# Interface mutations in a minibinder against Protein yippee-like

An arginine in a loop of Protein yippee-like, from Protostomia, marks the site addressed here: side chains from both a helix and a strand of a 93-residue minibinder gather against it. All structures below are models, and every effect on binding is a prediction drawn from them, not a measurement.

Target sequence: MGRTFLTHMGGIRIYSCANCETPLTNRAELISTRFTGATGRAFLFDKVVNIGFSEVQDRVMLTGRHMVRDVSCKNCGAKLGWIYEFANEESQRYKEGKVILERALVTESEGFEENPPPPPKPTPFPNMPQHIQ

Starting binder: GGPLEPVEELKDVEEVMKAVEELVEEYKDDRILPFIIKVDGKYLNVIVDYEKKKIEIGQVKLKEGEEPSEIHYKVAKEIKKKFGDEFEIEIKN

Co-folded model of the target and the binder:
Amino acid sequence: MGRTFLTHMGGIRIYSCANCETPLTNRAELISTRFTGATGRAFLFDKVVNIGFSEVQDRVMLTGRHMVRDVSCKNCGAKLGWIYEFANEESQRYKEGKVILERALVTESEGFEENPPPPPKPTPFPNMPQHIQ
Amino acid sequence: GGPLEPVEELKDVEEVMKAVEELVEEYKDDRILPFIIKVDGKYLNVIVDYEKKKIEIGQVKLKEGEEPSEIHYKVAKEIKKKFGDEFEIEIKN
């Protein structure tokens, strides 16, 4: 039986799934904080890892026709946001291929640079795997 | 959901420019700031690209073939006046 392999991008200020703490992306990938979704404020990211996608859906917005897919956590299946596959209006094409994560569905934590920093203090259970990493 | 919620309708170009200036300053750490302004019954779509130093403004078409209104061009002119030294202003429809 194989283990699920998850990716960690590194960086500072990590965004993780609020349900299972799987790391998803970091502050360096953040494009815009001025979006909204079903749960309120949402963030647009350039690259997000450890996610799965629904089938494509048509969505008609004030800014025109879009095609999107729902985005879920690869580890636990929780809904996280959506990805823009296509935007009909030229002004909206900057979003194509980019991922929205809803603020309420992720948690933000301090991350690491590429070289792991020393741990600042022991966890209650050192070496205990956090979820299914 | 989507990128932006409609904002409260603003009274005139002066109020629009106050809002634009505040938003541009508030989100200056973002890479791209998209927003919609409602004024004179029209919706203006504004996209600020801080990396490319471009501001795009266009009027949302609510009907096929709709031409941009006078308010669109007035706002675009003020944005160019205020931000044109720092940003390339692109007026779309």
């Amino acid at each position: 039986m194989g283990r699920t392999f998850l990716t960690h991008m590194g960086g500072i200020r990590i965004y993780s799934c609020a349900n299972c703490e799987t790391p998803l992306t970091n502050r360096a990938e953040l494009i815009s904080t001025r979006f909204t979704g079903a749960t309120g404020r949402a963030f647009l990211f350039d690259k997000v890892v450890n996610i799965g996608f629904s089938e494509v859906q048509d969505r008609v917005m004030l800014t025109g026709r879009h095609m999107v897919r729902d985005v879920s956590c690869k580890n636990c299946g929780a809904k996280l946001g959506w990805i823009y596959e296509f935007a009909n209006e030229e002004s909206q094409r900057y979003k194509e291929g980019k991922v929205i994560l809803e603020r309420a569905l992720v948690t933000e934590s301090e991350g690491f640079e590429e070289n792991p920093p020393p741990p600042p203090k022991p966890t209650p259970f050192p070496n205990m795997p956090q979820h299914i990493q | 959901g989507g990128p932006l919620e409609p904002v409260e309708e603003l009274k005139d170009v002066e109020e629009v420019m106050k809002a634009v200036e505040e938003l541009v300053e508030e989100y200056k750490d973002d890479r791209i700031l998209p927003f919609i302004i409602k004024v004179d019954g029209k919706y203006l779509n504004v996209i600020v690209d801080y990396e490319k130093k471009k501001i795009e403004i266009g009027q949302v078409k609510l009907k096929e073939g709709e031409e941009p209104s006078e308010i669109h061009y007035k706002v675009a002119k003020e944005i160019k006046k205020k931000f044109g030294d720092e940003f390339e202003i692109e007026i779309k429809n």

All mutations are in the binder. Each trial is compared with the parent, the best design up to that point, which stays in place unless stated otherwise.

## The central loop and the N-terminus

In trial 1, Arg31Thr and Leu33Arg are predicted to impair binding severely. In the parent, Arg31 sits in the central loop, just before the first strand, where it pairs its backbone with target Ile31 and forms a salt bridge with target Asp46. Leu33, on that strand, rests against target Arg34. The variant cannot be placed reliably, perhaps because threonine cannot make the salt bridge and the new arginine faces a like charge.

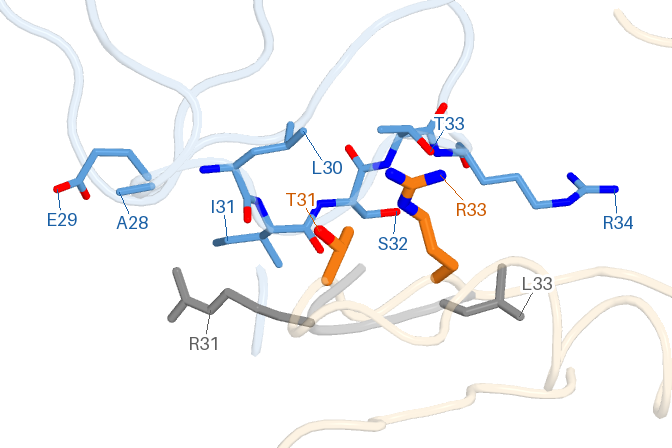
Arg31Thr and Leu33Arg laid onto the parent's pose, with old side chains gray, new ones orange and target residues Ala28 to Arg34 blue. These views use one predicted model apiece and draw its polar contacts as dashes; the text follows the consensus of the predictions, so the two can differ.

Trial 2 introduces Glu5His and Val7Glu into the N-terminal loop, and the variant ranks lower. Neither original residue holds a steady contact. The binder shifts, with His5 only grazing target Leu62 and Glu7 finding no lasting partner, so the contacts leave the decline largely unexplained.

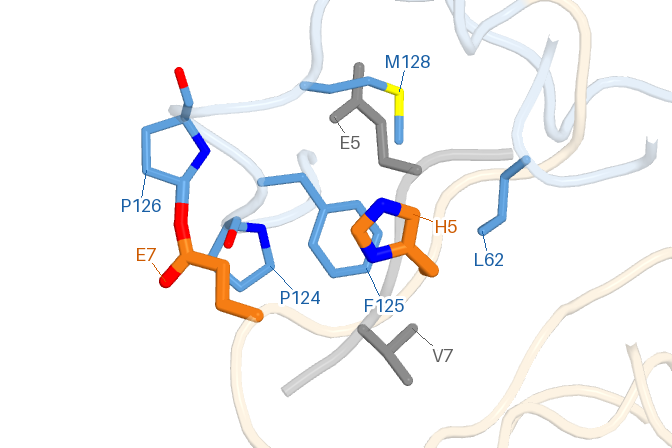
Glu5His and Val7Glu with target Leu62, Phe125 and Met128, the parent laid onto the variant's pose.

With Gly1Leu and Lys92Asn in trial 3, predicted affinity decreases. Gly1 brushes target Thr36, Gly37 and Arg59, whereas leucine lies against target Trp82. On the fourth strand, Asn92 gains a faint contact with target Ser91. The added hydrophobic contact looks favorable and does not account for the result.

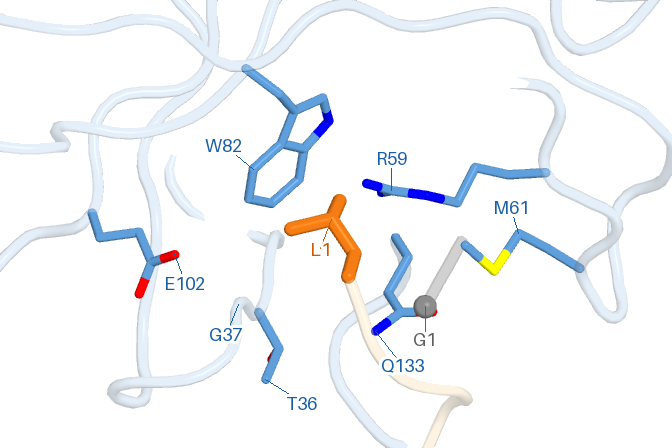
Gly1Leu with target Thr36, Gly37, Arg59 and Trp82.

Gly1Asn and Pro34Ser, in trial 4, are predicted to improve binding. Asn1 meets target Trp82, and its backbone hydrogen-bonds to target Tyr84. On the first strand, serine gives up the proline's packing against target Phe35 and Tyr94, leaving only light contacts, while binder Asn45 moves its hydrogen bond from target Ser91 to Gln92. The new terminal hydrogen bond may contribute, but neither mutation is isolated. Both are carried into the new parent.

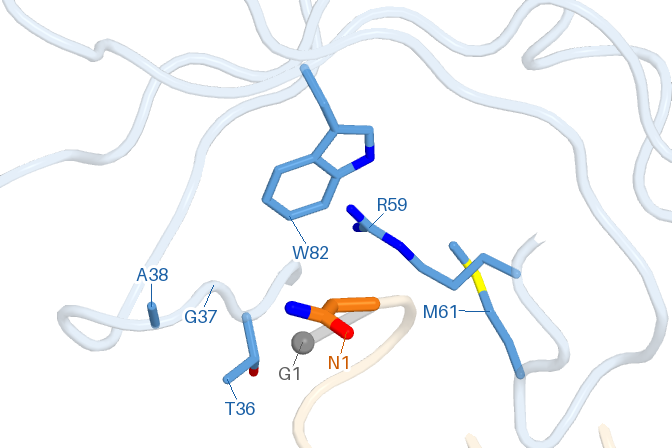
Gly1Asn with target Thr36, Gly37, Arg59 and Trp82.

## The central loop and the first helix

Trial 5 combines Asp30Gln with Lys61Phe and scores far below the parent. Asp30 normally nestles against target Ser32 and Thr33, hydrogen-bonding to the threonine's backbone and side chain. In a shifted pose, Gln30 bonds to target Arg41 instead, and binder Arg31 loses its backbone pairing and salt bridge. Phe61, replacing a loop lysine with no steady contact, meets target Ile31, Tyr94 and Lys98, apparently without making up the loss.

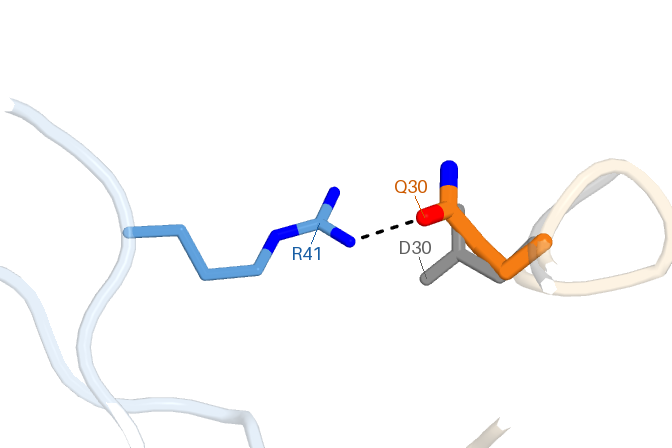
Asp30Gln with target Arg41, the parent laid onto the variant's pose.

Leu23Gln and Arg31Val, in trial 6, are expected to hurt considerably. On the first helix, glutamine trades the leucine's packing against target Arg34 for a hydrogen bond. The binder adopts a different pose, in which Val31 merely skims target Arg13. Losing the arginine's bonds to target Glu29, Leu30, Ile31 and Asp46 plausibly releases the central loop.

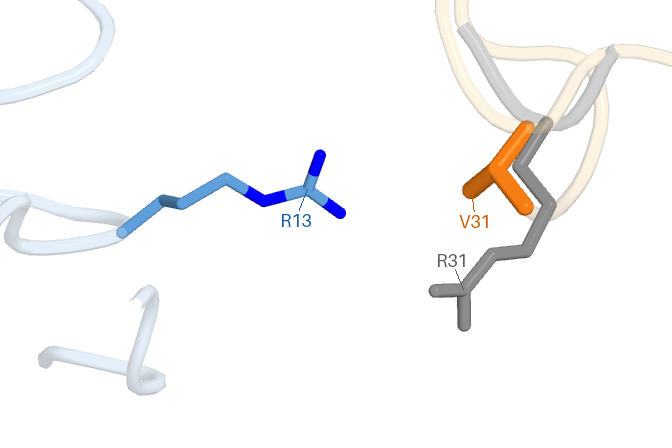
Arg31Val with target Arg13, the parent laid onto the variant's pose.

Trial 7, Asn1Trp with Arg31Ile, ranks lower. The tryptophan lies on target Gly37 and Ala38 rather than Trp82, and Ile31 makes no stable contact. As the binder shifts, its Asp30 also loses its bonds to target Thr33, suggesting that neighboring loop residues depend on each other. Binder Glu5 and Tyr27 gain polar contacts with target Arg34, which do not appear to compensate.

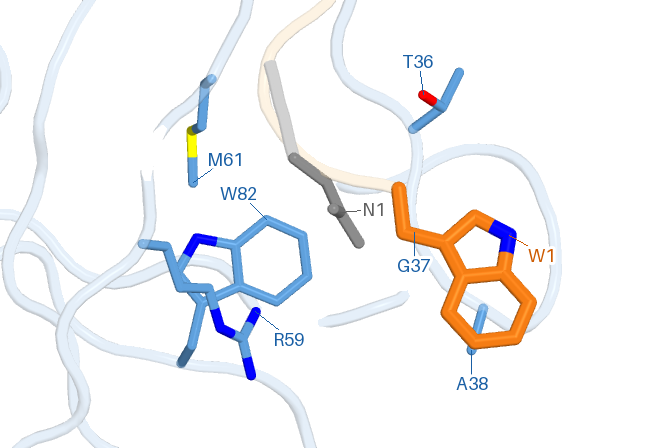
Asn1Trp with target Gly37, Ala38 and Trp82.

When trial 8 pairs Asn1Ile with Tyr27Ile, predicted affinity decreases sharply. Ile1 still reaches target Trp82 but lacks the hydrogen bond to target Tyr84. On the helix, Ile27 loses the tyrosine's contact with target Arg34, and the pose shifts. An aromatic ring offers arginine a broad face that a shorter, branched side chain may be unable to replace.

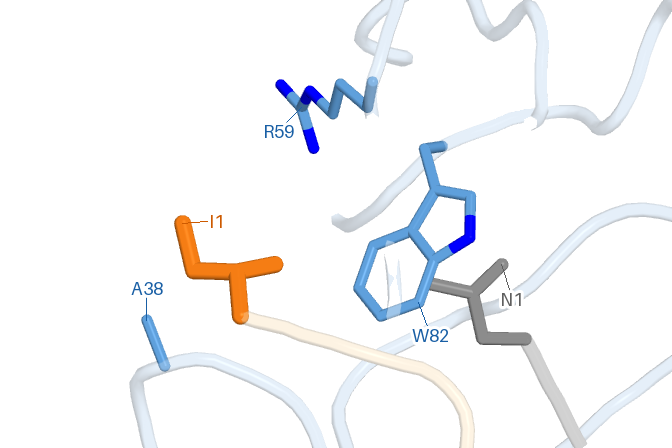
Asn1Ile with target Ala38, Arg59 and Trp82, the parent laid onto the variant's pose.

Leu4Gln and Asp30Lys, in trial 9, are predicted to impair binding greatly. No dependable pose emerges, so only the parent's contacts offer clues. Glutamine replaces a hydrophobic side chain resting on target Arg34, while lysine puts a long, positive side chain where aspartate can accept hydrogen bonds from target Thr33.

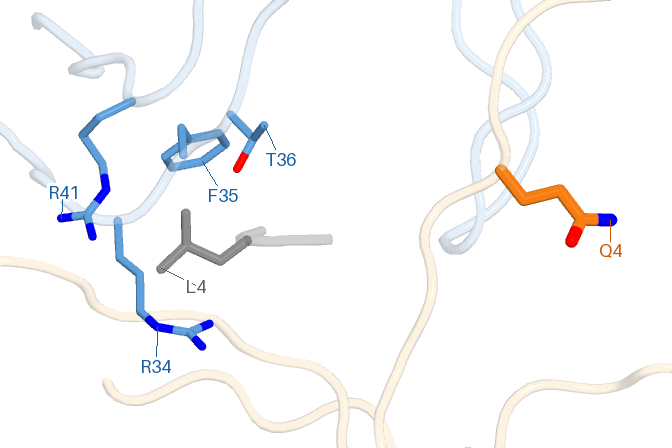
Leu4Gln laid onto the parent's pose, with target Arg34, Phe35, Thr36 and Arg41.

## Around target Leu62 and Arg34

With Glu8Leu and Val60Ile in trial 10, predicted affinity increases markedly. Val60, in a binder loop, only just reaches target Leu62; isoleucine, larger by one carbon, packs against it. Leu8 lightly touches target Arg34, where glutamate has no steady contact. Binder Leu4 now lies on target Thr36 and Gly37 and forms a backbone hydrogen bond with that threonine. The gain may reflect closer hydrophobic packing, a better-seated N-terminal loop, or both. This variant becomes the parent.

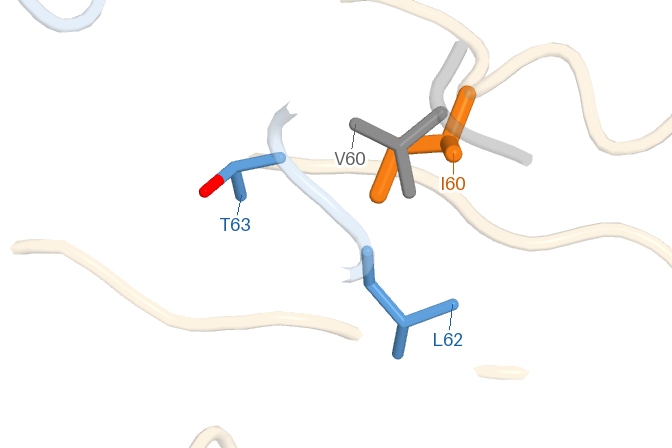
Val60Ile with target Leu62 and Thr63.

Trial 11 makes Pro6Gln and Tyr27Asp, and ranks about level with the parent. Gln6 keeps the proline's contact with target Thr36. Asp27 exchanges packing on target Arg34 and a hydrogen bond to target Arg41 for a salt bridge with Arg34, and binder Glu26 bridges to the same arginine. Charge pairing may therefore substitute for aromatic contact here, whereas the isoleucine of trial 8 supplies neither.

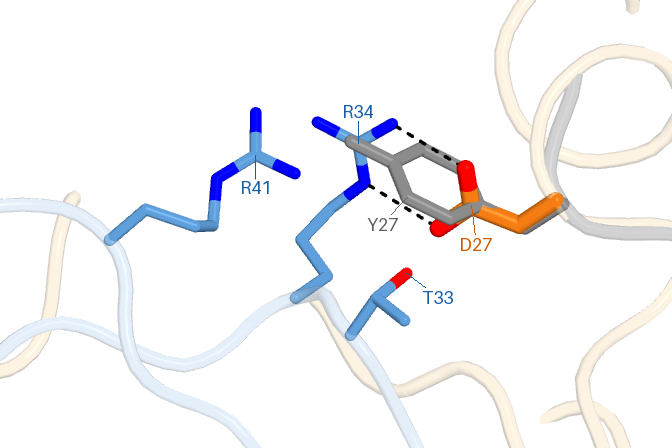
Tyr27Asp with target Thr33, Arg34 and Arg41.

Glu5Asn and Ser34Arg, in trial 12, score far below the parent. In this parent, Glu5 lies against target Met61 and Thr63 and hydrogen-bonds to the backbone of target Leu62 and Thr63, as well as to the threonine side chain. The variant has no reliable placement. Shorter, neutral asparagine may fail to sustain those bonds, and an arginine at binder position 34 would bring bulk and positive charge near the target's own Arg34.

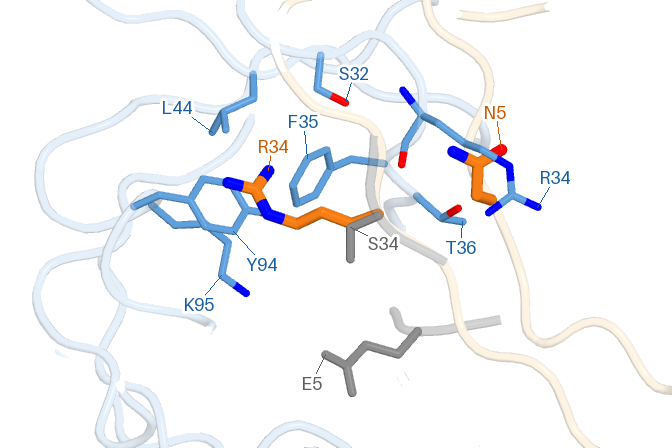
Glu5Asn and Ser34Arg laid onto the parent's pose, with target Arg34, Phe35, Thr36 and Tyr94.

## The N-terminal loop along target Thr36

Leu4Tyr and Asn45Tyr leave predicted affinity essentially unchanged in trial 13. Tyr4 preserves the backbone bond to target Thr36 and the leucine's packing, extending it to target Ala38. On the second strand, Tyr45 swaps a hydrogen bond with target Gln92 for packing against target Ser91. Both positions appear to accommodate a ring, with no net benefit from the pair.

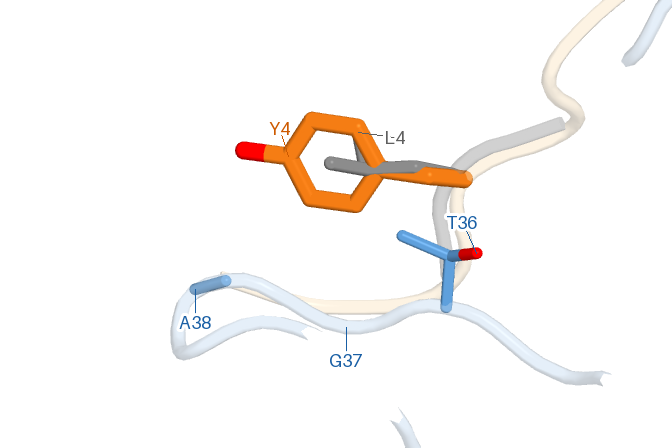
Leu4Tyr with target Thr36, Gly37 and Ala38.

Trial 14 brings Pro3Glu and Asp30Glu, which are expected to hurt. Glu30 retains the aspartate's contacts with target Ser32 and Thr33. Pro3, however, rests on target Met61 and Trp82, whereas Glu3 only grazes the methionine, and neighboring Leu4 loses its packing too. The contacts thus point toward the loss of the rigid, nonpolar proline, although a cost from the longer acid cannot be excluded.

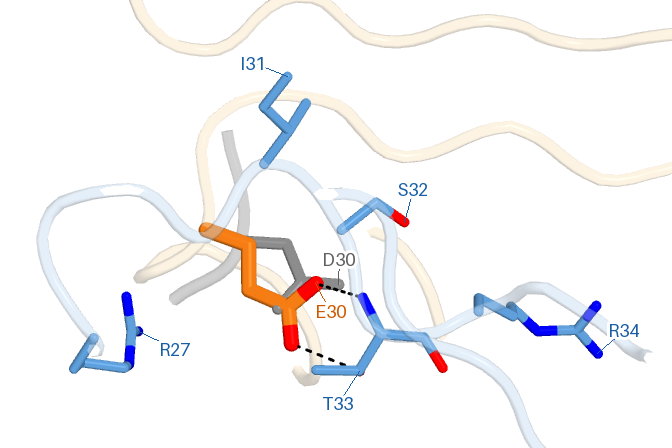
Asp30Glu with target Ile31, Ser32, Thr33 and Arg34.

With Leu4Asn and Glu5Asp, trial 15 ranks lower. Asn4 loses the backbone pairing with target Thr36, and Asp5 loses the hydrogen bonds around target Thr63; both keep only glancing contacts. Binder Pro6 also comes away from target Thr36. Since aspartate preserves the charge, reach at position 5 or nonpolar bulk at position 4 may be what is missing.

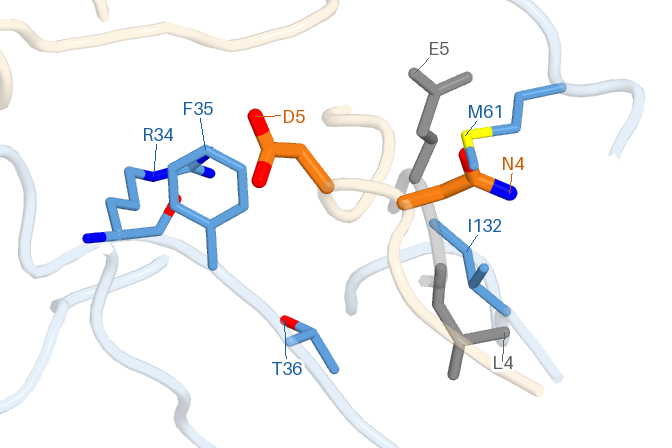
Leu4Asn and Glu5Asp with target Phe35, Thr36 and Met61, the parent laid onto the variant's pose.

Asn1Gly and Leu10Ile, in trial 16, score about the same as the parent. By this stage Asn1 only brushes target Ala38, Arg59 and Lys79, and glycine makes a backbone hydrogen bond to target Arg59. Neither residue at position 10 engages the target steadily. The terminal side chain appears dispensable in this parent.

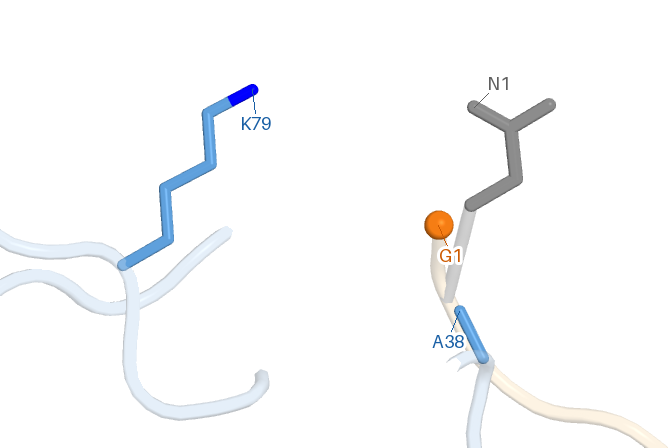
Asn1Gly with target Ala38 and Lys79.

## The central loop at target Ile31 and Thr33

Trial 17 combines Pro6Val and Asp30Tyr, and predicted affinity decreases steeply. Val6 maintains contact with target Thr36. Tyr30 lies against target Arg27, Leu30 and Thr33 but makes none of the aspartate's hydrogen bonds, and binder Tyr27 loses its bond to target Arg41. Packing seems a poor substitute for a carboxylate at position 30.

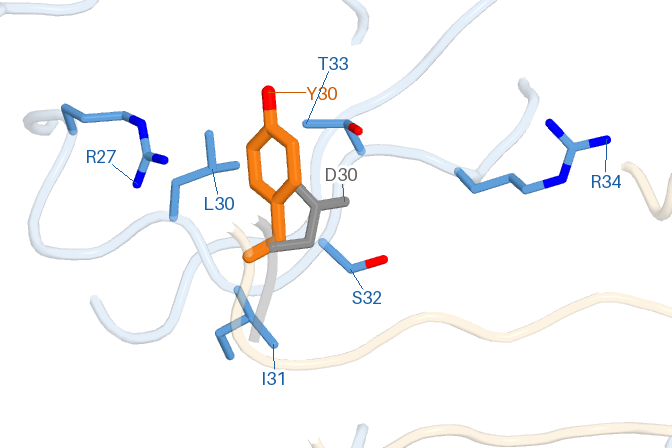
Asp30Tyr with target Arg27, Leu30, Ser32 and Thr33.

Arg31His and Ile36His, in trial 18, rank far lower. The model settles on no trustworthy pose. Histidine is shorter than arginine and mostly neutral, so it probably cannot keep the salt bridge to target Asp46. On the first strand, it also puts a polar ring where Ile36 meets target Leu62 and Thr63.

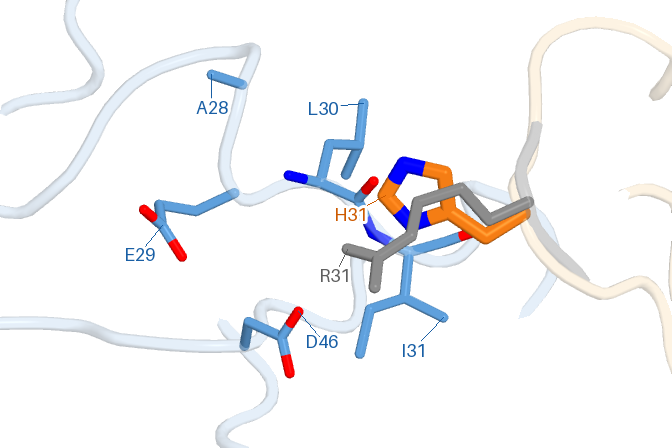
Arg31His laid onto the parent's pose, with target Glu29, Leu30, Ile31 and Asp46.

## The interface as a whole

The best design overall is that of trial 10, which carries Gly1Asn, Glu8Leu, Pro34Ser and Val60Ile and ranks far higher than the start.

Final binder: NGPLEPVLELKDVEEVMKAVEELVEEYKDDRILSFIIKVDGKYLNVIVDYEKKKIEIGQIKLKEGEEPSEIHYKVAKEIKKKFGDEFEIEIKN

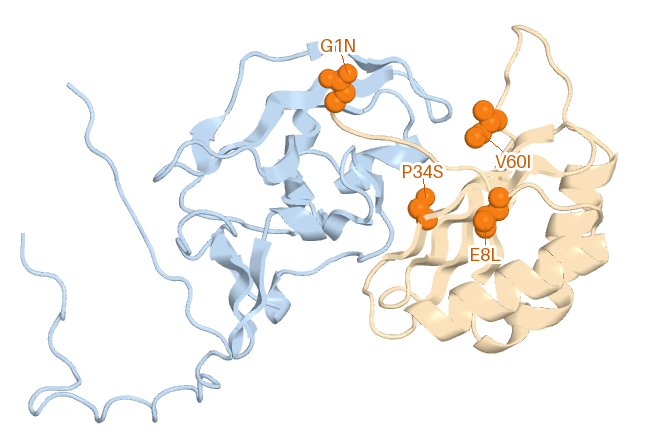
The final complex, with the target pale blue, the binder pale orange and side chains that differ from the start as orange spheres.

Because mutations come in pairs, preferences at single positions remain inferences. The predictions most consistently favor Asp30 and Arg31 in the binder's central loop: a short acid to hydrogen-bond with target Thr33, and a long cation to reach target Asp46, beside backbone pairing with target Ile31. Around target Arg34, they favor binder Leu23 and Leu33, with either tyrosine or aspartate at position 27. Target Leu62 suits a hydrophobic cluster, here binder Ile36, Tyr43 and Ile60.

In the binder's N-terminal loop, the predictions favor Pro3 against target Met61 and Trp82, a large hydrophobic or aromatic residue at position 4 along target Thr36, and a glutamate at position 5 that reaches target Thr63. They disfavor replacing Asp30 or Arg31, shortening the side chains at positions 4 and 5, adding polarity to the hydrophobic cluster, and placing arginine at binder position 33 or 34, close to the positive charge of target Arg34.